The site on this PIG-L deacetylase family protein, from Devosia sp. Root635, poses a problem of mixed chemistry. Hydrophobic side chains on its helices and strands lie among charged residues and polar backbone groups, so a binder has to cover greasy surface without stranding those groups away from water or a partner. Every structure and binding outcome here is computed rather than measured.

Target sequence: MTKKTALIVSAHSADFVWRCGGAIALHAAKGYDVTVVCLSYGERGESAKLWKKEGMTLDVVKTERRKEAENAAKALDVHDIQFFDLGDYPLEMTREAKDRLVDVMRAVQPAFMMTHSKYDPYNTDHMYVSQWTLECRAIAQAW

Starting minibinder, 64 residues: SIESLLFNGAIIPPPFPPNKNEKEDEEFDELYIKELVKELEDDPELYKLIKKKVEKAKKQISDY

The two are predicted to dock like this:
Amino acid sequence: MTKKTALIVSAHSADFVWRCGGAIALHAAKGYDVTVVCLSYGERGESAKLWKKEGMTLDVVKTERRKEAENAAKALDVHDIQFFDLGDYPLEMTREAKDRLVDVMRAVQPAFMMTHSKYDPYNTDHMYVSQWTLECRAIAQAW
Amino acid sequence: SIESLLFNGAIIPPPFPPNKNEKEDEEFDELYIKELVKELEDDPELYKLIKKKVEKAKKQISDY
């Protein structure tokens, strides 16, 4: 019997926690196998406290943000979290990145999905990710 | 609120193929959200568990 799956597409590595952490944890508790895809680490726009520490480089900030997201995912009972590292401010959804997201959607076969609202005037990355997720889903379901 | 614990600016994409109009898509989201909210309203121990997991997850994230 196939286990139900869920897929969350998060523009930055913290968004899935702030935006839908309760829904994620609830679906995991209901027996869903939850996958989170983070398109970026928020390394430029969401990491101010990390950048204040001595010795920080871009690679170190990304590593710390990845650890935070992995630990947060574990707290929500998510055991599959993936990082695309598409940049932050700007986040670039290349053709290759779209193909990769389509491949994840085809592999996961989600019964339930969440992503960002298409109306977020204070964070344009969220609006772009919302549009790109819908585009990729349409492609994934056509095949 | 229970609703804001579950969803805070996230959306559930409309079913594929999309419903014929935006009103049908909005009704789908609203019905599903109501079902999840009712599930937590009917199960206070589950609500407490979910809230604790979210708080633990939030503690892992550095803020600005």

Initially, the binder's first helix makes backbone hydrogen bonds to target Gly22 and Ala23, and the stretch after it reaches Arg137 and Gln141. Its second helix covers target Leu26 and His27, and its third runs toward Trp18 and Ala72. Mutations always refer to the binder.

## Variant 1: positions 39 and 58

With p.Glu39Ala + p.Lys58Arg, predicted binding is about the same as at the start. Alanine in the second helix gives up the salt bridge to target Lys30, while arginine in the third lies against target Val17 and Trp18 as lysine did. The salt bridge looks dispensable, unless the mutations offset each other. Neither is kept.

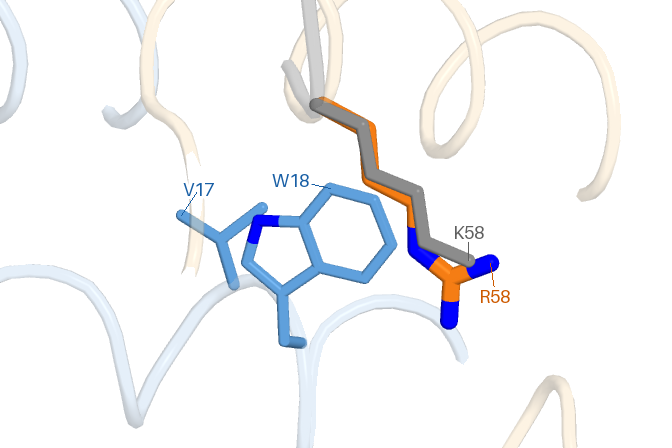
The p.Lys58Arg mutation beside target Val17 and Trp18, with the old side chain gray, the new one orange and target residues blue. Here and below, any dashes link polar atoms that lie close in one sampled model; some don't hold up in repeat predictions, and the text doesn't count them.

## Variant 2: position 46

The p.Leu46Phe variant ranks level with the starting design and is set aside. The larger ring, in the third helix, retains the contact with target Leu26 and extends to Ala29, but that extra coverage apparently adds little.

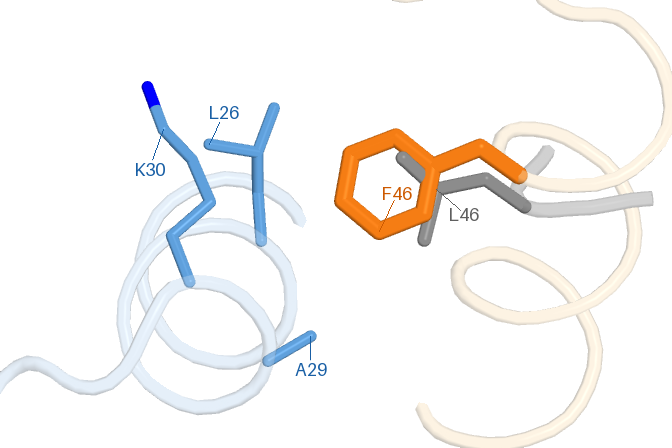
The p.Leu46Phe mutation with target Leu26, Ala29 and Lys30.

## Variant 3: position 5

Introducing p.Leu5Arg leaves predicted binding essentially unchanged. This first-helix residue loses its backbone hydrogen bond to target Gly22 and now only grazes it. Binder Leu6 takes up a bond to that glycine, which may compensate. Leucine stays.

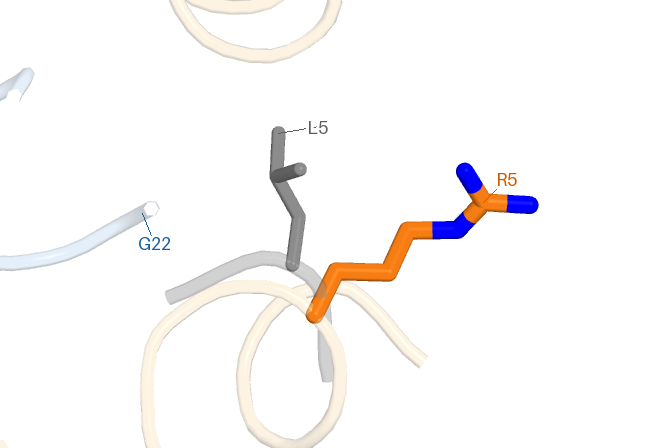
The p.Leu5Arg mutation near target Gly22.

## Variant 4: position 14

The p.Pro14Ser variant is predicted to bind better and becomes the current lead. This loop position keeps its backbone hydrogen bond to target Arg137, and serine adds a hydrogen bond to the Pro110 backbone and contact with Ala111. Nearby, binder Pro15 meets target Arg137, and binder Phe16 meets target Met105. Unlike proline, serine can donate hydrogen bonds and leaves the backbone flexible, which plausibly helps the loop settle.

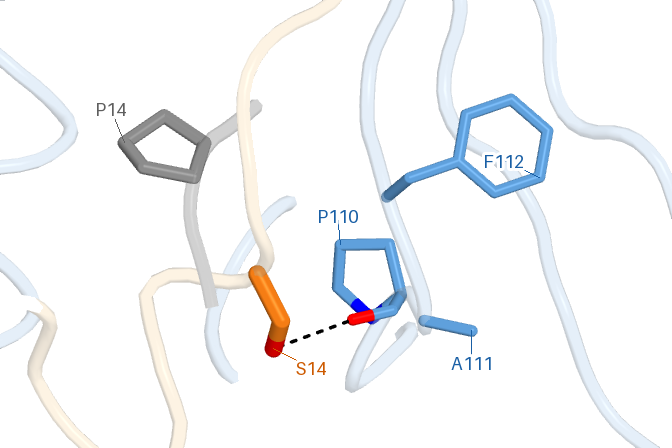
The p.Pro14Ser mutation with target Pro110, Ala111 and Phe112, the old binder laid onto the new pose.

## Variant 5: positions 8, 10, 60 and 61

Together, p.Asn8Lys + p.Ala10Leu + p.Gln60Asn + p.Ile61Phe bring a predicted gain, and all four are carried forward. Position 10 sits in a binder strand, its backbone paired with target Thr115. Leucine preserves that pairing and adds packing against target Thr115, Lys118 and Leu134. In the binder's tail, Phe61 occupies much the same patch as isoleucine, around target Ala14, Val17 and Ala72, but trades a backbone hydrogen bond to Trp18 for packing and loses Arg65.

Binder Lys8 keeps the backbone bond to target Arg19, and binder Asn60 stays against target Asn71 and Ala72. Fuller hydrophobic burial is a reasonable explanation, though no single mutation can be credited.

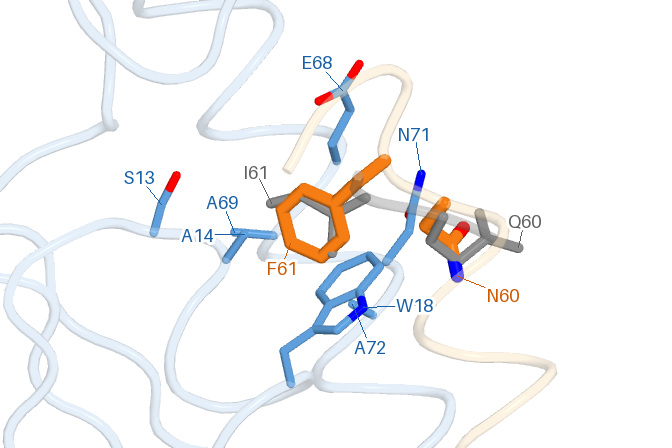
The p.Ile61Phe + p.Gln60Asn mutations among target Ser13, Ala14, Trp18, Glu68, Ala69, Asn71 and Ala72.

## Variant 6: position 64

On its own, p.Tyr64Arg ranks about even with the current lead and is not adopted. The terminal tyrosine touches target Ala14 and Trp18 and hydrogen-bonds to Arg19. Arginine keeps the Trp18 contact but puts a like charge near Arg19. New contacts from binder Ser62 and Asp63 to target Leu50 may balance that cost.

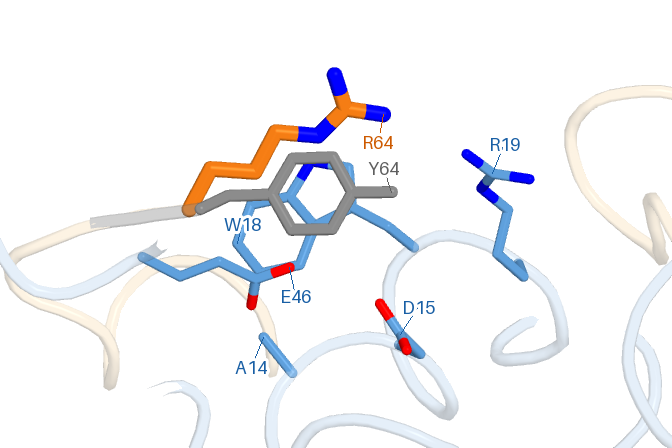
The p.Tyr64Arg mutation with target Ala14, Asp15, Trp18, Arg19 and Glu46.

## Variant 7: position 32

Predicted binding holds steady with p.Tyr32Phe. Removing the hydroxyl from this second-helix residue removes its hydrogen bond to target His27, yet the ring still rests against His27 and Phe112 and now reaches Met114. The hydroxyl therefore seems optional. The current lead retains tyrosine.

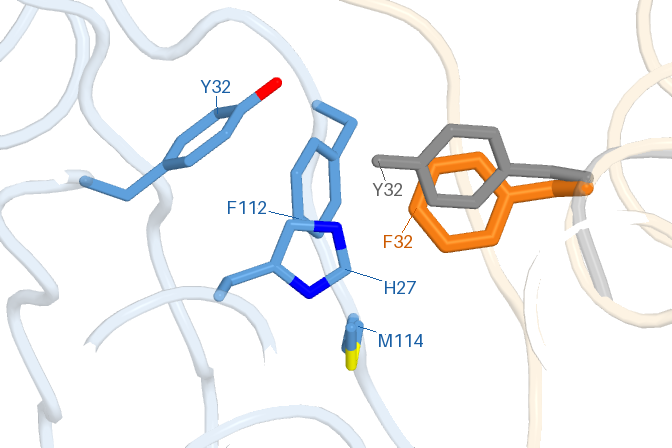
The binder's p.Tyr32Phe mutation with the target's His27, Tyr32, Phe112 and Met114.

## Variant 8: positions 9 and 57

The pair p.Gly9Tyr + p.Ala57Tyr causes a large predicted loss and is dropped. Binder Gly9, just before the strand, only skims the target, whereas tyrosine pushes in among target Asp15, Arg19, Cys20 and His116 and hydrogen-bonds to Ser10. In the third helix, Tyr57 gains a bond to the backbone of target Val17 and exchanges Ala72 for Gly21.

Meanwhile, binder Leu10 loses its packing against target Thr115 and Leu134. The added bulk may disturb an existing fit even as it creates contacts, and either tyrosine could be responsible.

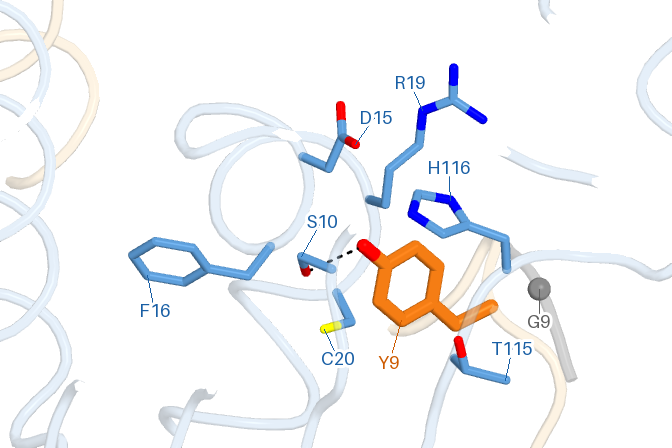
The p.Gly9Tyr mutation among target Ser10, Asp15, Arg19, Cys20, Thr115 and His116.

## Variant 9: positions 12 and 64

With p.Ile12Leu + p.Tyr64Arg, predicted binding is stronger, and both mutations enter the current lead. In the strand, Leu12 maintains backbone pairing with target Met113 and contact with Leu134 and Arg137, although its packing against Met113 goes. Binder Arg64 again sits by target Trp18 and Arg19.

Since the arginine alone makes no difference in variant 6, the gain probably comes from Leu12 or from the combination. The contacts do not show why.

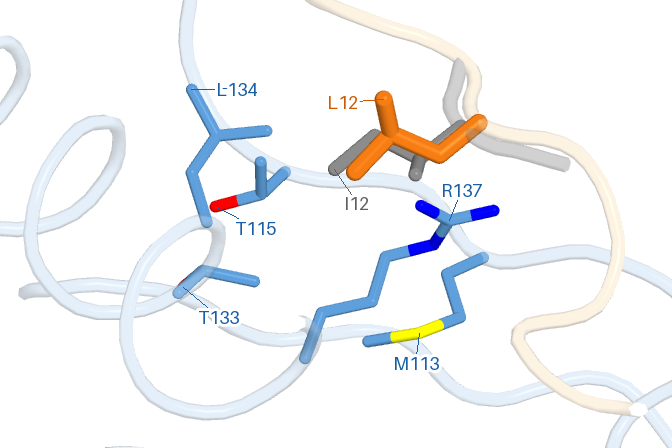
The p.Ile12Leu mutation with target Met113, Thr115, Thr133, Leu134 and Arg137.

## Variant 10: position 60

The reversion p.Asn60Gln ranks much like the current lead, so asparagine remains. Both amides lie against target Asn71 and Ala72 at the end of the third helix. This suggests that shortening this side chain contributes little to the predicted gain in variant 5.

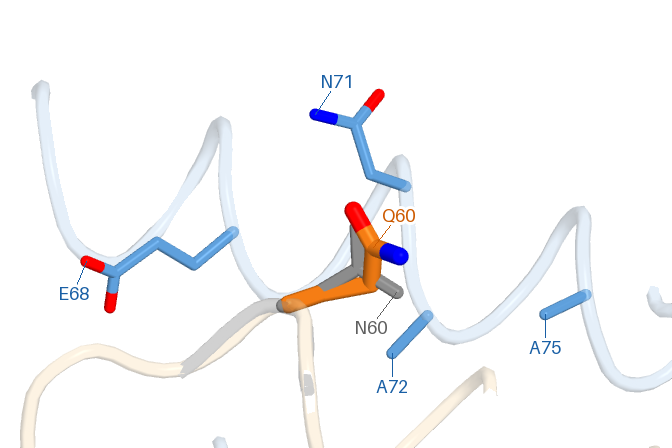
The p.Asn60Gln mutation with target Glu68, Asn71, Ala72 and Ala75.

## Variant 11: position 14

The p.Ser14Leu variant is predicted to bind far worse and is discarded. Serine's hydrogen bonds to target Pro110, Ala111 and Arg137 disappear. Leucine instead pairs with target Met113 and touches Leu134 and Arg137, the place binder Leu12 holds in the current lead. Binder Leu10 likewise switches its backbone partner from target Thr115 to Ser117.

The strand appears to slip by two residues, perhaps because leucine cannot replace serine's hydroxyl and prefers the neighboring hydrophobic patch.

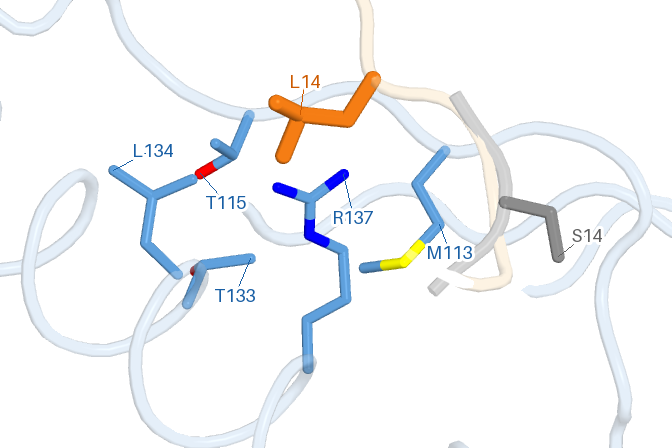
The p.Ser14Leu mutation with target Met113, Thr115, Leu134 and Arg137, the old binder laid onto the new pose.

## Variant 12: positions 10, 15, 25 and 64

Combining p.Leu10Ala + p.Pro15Gly + p.Asp25Phe + p.Arg64Gln makes predicted binding much weaker, and none is retained. Ala10 keeps its backbone bond but loses the packing against target Thr115, Lys118 and Leu134. In the loop, Gly15 gives up proline's contacts with target Pro110, Met113 and Arg137 and its backbone bond to Gln141.

In the second helix, Phe25 forfeits a salt bridge to target Arg137, while the terminal Gln64 gains a hydrogen bond to target Glu46. Reduced packing and a floppier loop could explain the loss, but the four effects cannot be separated.

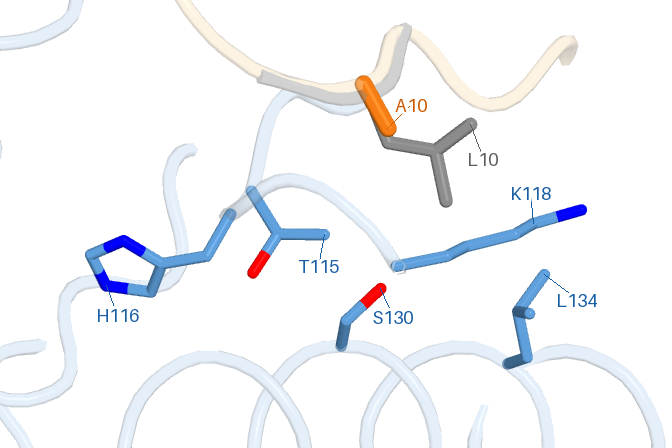
The p.Leu10Ala mutation with target Thr115, His116, Lys118, Ser130 and Leu134.

## Variant 13: position 58

There is no appreciable predicted change with p.Lys58Gly, and lysine stays. Glycine all but abandons this third-helix position's contacts with target Val17 and Trp18. With arginine also tolerated in variant 1, the side chain here seems to contribute little.

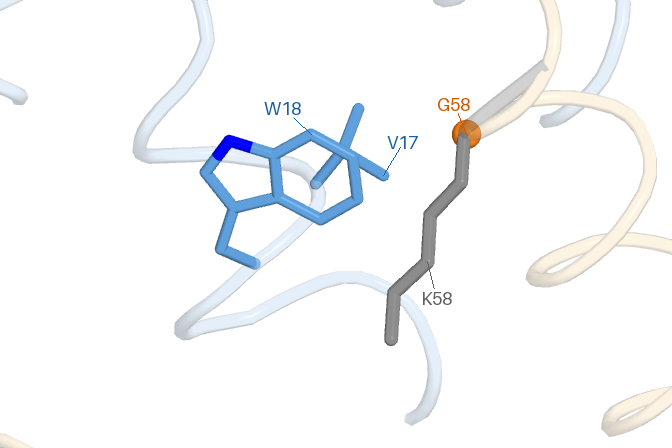
The p.Lys58Gly mutation beside target Val17 and Trp18.

## Variant 14: position 11

The p.Ile11Asp variant ranks far worse and is not taken forward. Isoleucine in the strand rests on target Met114, whereas aspartate leaves it and only brushes Thr115 and Ser117. Binder Leu10 loses its backbone bond to target Thr115, and binder Ser14 now pairs with target Met113, again suggesting a slipped strand. Aspartate is costly to bury and a poor strand former, and both properties may matter.

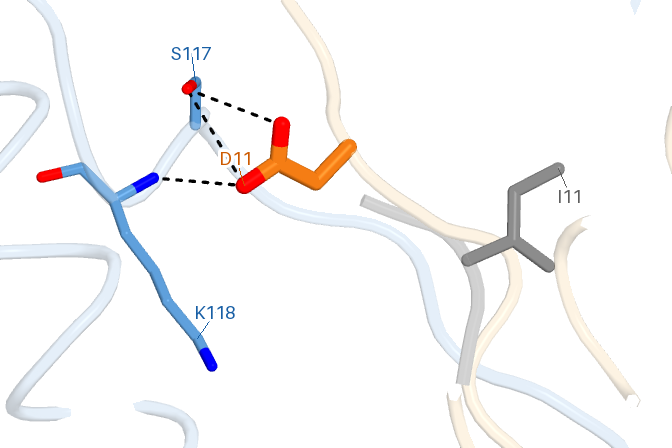
The p.Ile11Asp mutation near target Ser117 and Lys118, the old binder laid onto the new pose.

## Variant 15: position 25

With p.Asp25Asn, the design is predicted to bind about as well as the current lead, which is kept. The neutral amide loses the salt bridge to target Arg137 and finds no lasting partner. That ion pair seems to be worth little, so its removal alone is unlikely to explain variant 12.

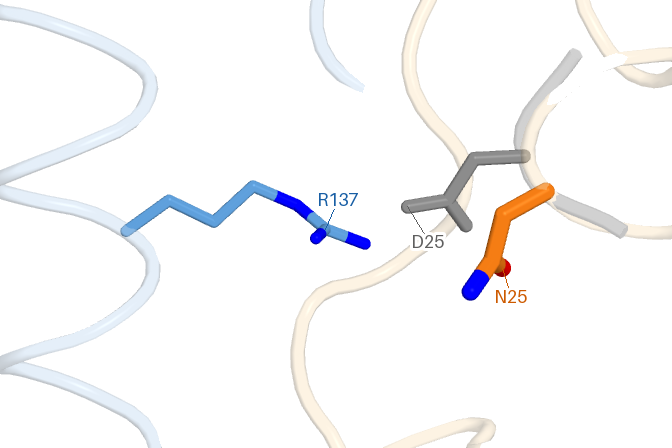
The p.Asp25Asn mutation near target Arg137.

## Variant 16: position 11

Predicted binding is weaker with p.Ile11Arg, so isoleucine stays. Arginine still lies against target Met114, and the contacts offer no clear cause. Its aliphatic stem may partly substitute for isoleucine, which would fit a milder loss than with aspartate. Both results suggest that this strand position prefers an uncharged, hydrophobic side chain.

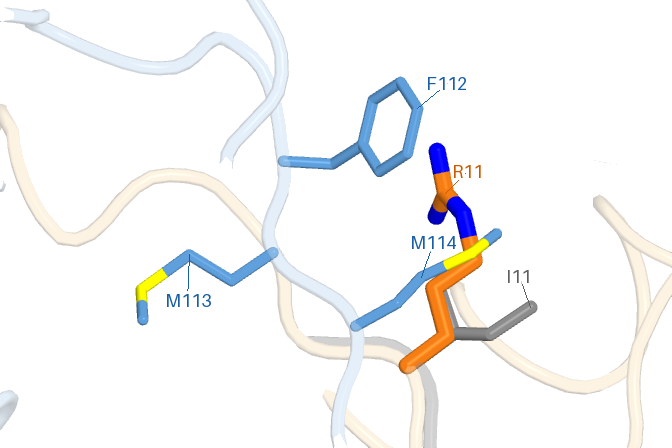
The p.Ile11Arg mutation with target Phe112, Met113 and Met114.

## The resulting design

The best design overall is variant 9, which ranks far better than the start and has a confidently predicted interface. It carries p.Asn8Lys + p.Ala10Leu + p.Ile12Leu + p.Pro14Ser + p.Gln60Asn + p.Ile61Phe + p.Tyr64Arg.

Final sequence: SIESLLFKGLILPSPFPPNKNEKEDEEFDELYIKELVKELEDDPELYKLIKKKVEKAKKNFSDR

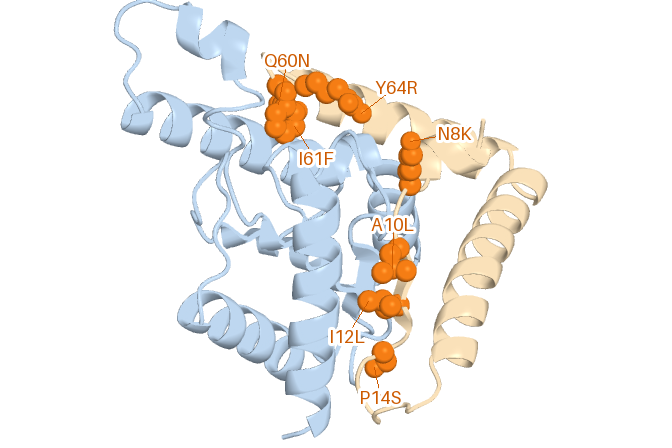
The whole final complex, with the target pale blue, the binder pale orange and side chains that differ from the start as orange spheres.

## What this target wants

The predictions favor a binder strand paired with target Met113 and Thr115 and carrying hydrophobic side chains: leucines at binder positions 10 and 12 toward target Leu134, and isoleucine at 11 against target Met114. Just beyond it, they favor a small hydrogen-bond donor, serine, at binder position 14, with Pro15 and Phe16 extending the contact. The evidence is most direct for positions 11 and 14, which are each mutated alone.

Elsewhere, the modelled interface rests on helices covering target Leu26 and His27, with an aromatic ring at binder position 32, and on binder Phe61 against target Val17, Trp18 and Ala72, although that phenylalanine's own contribution is not isolated. Binder positions 5, 46, 58, 60 and 64 tolerate the single mutations tried, and the salt bridges from positions 25 and 39 appear optional.

The predictions disfavor charge at binder position 11, leucine at 14 and tyrosines together at the small positions 9 and 57. Less directly, they argue against trimming positions 10 and 15. Above all, they favor side chains that keep the strand in register and its hydrophobic contacts intact.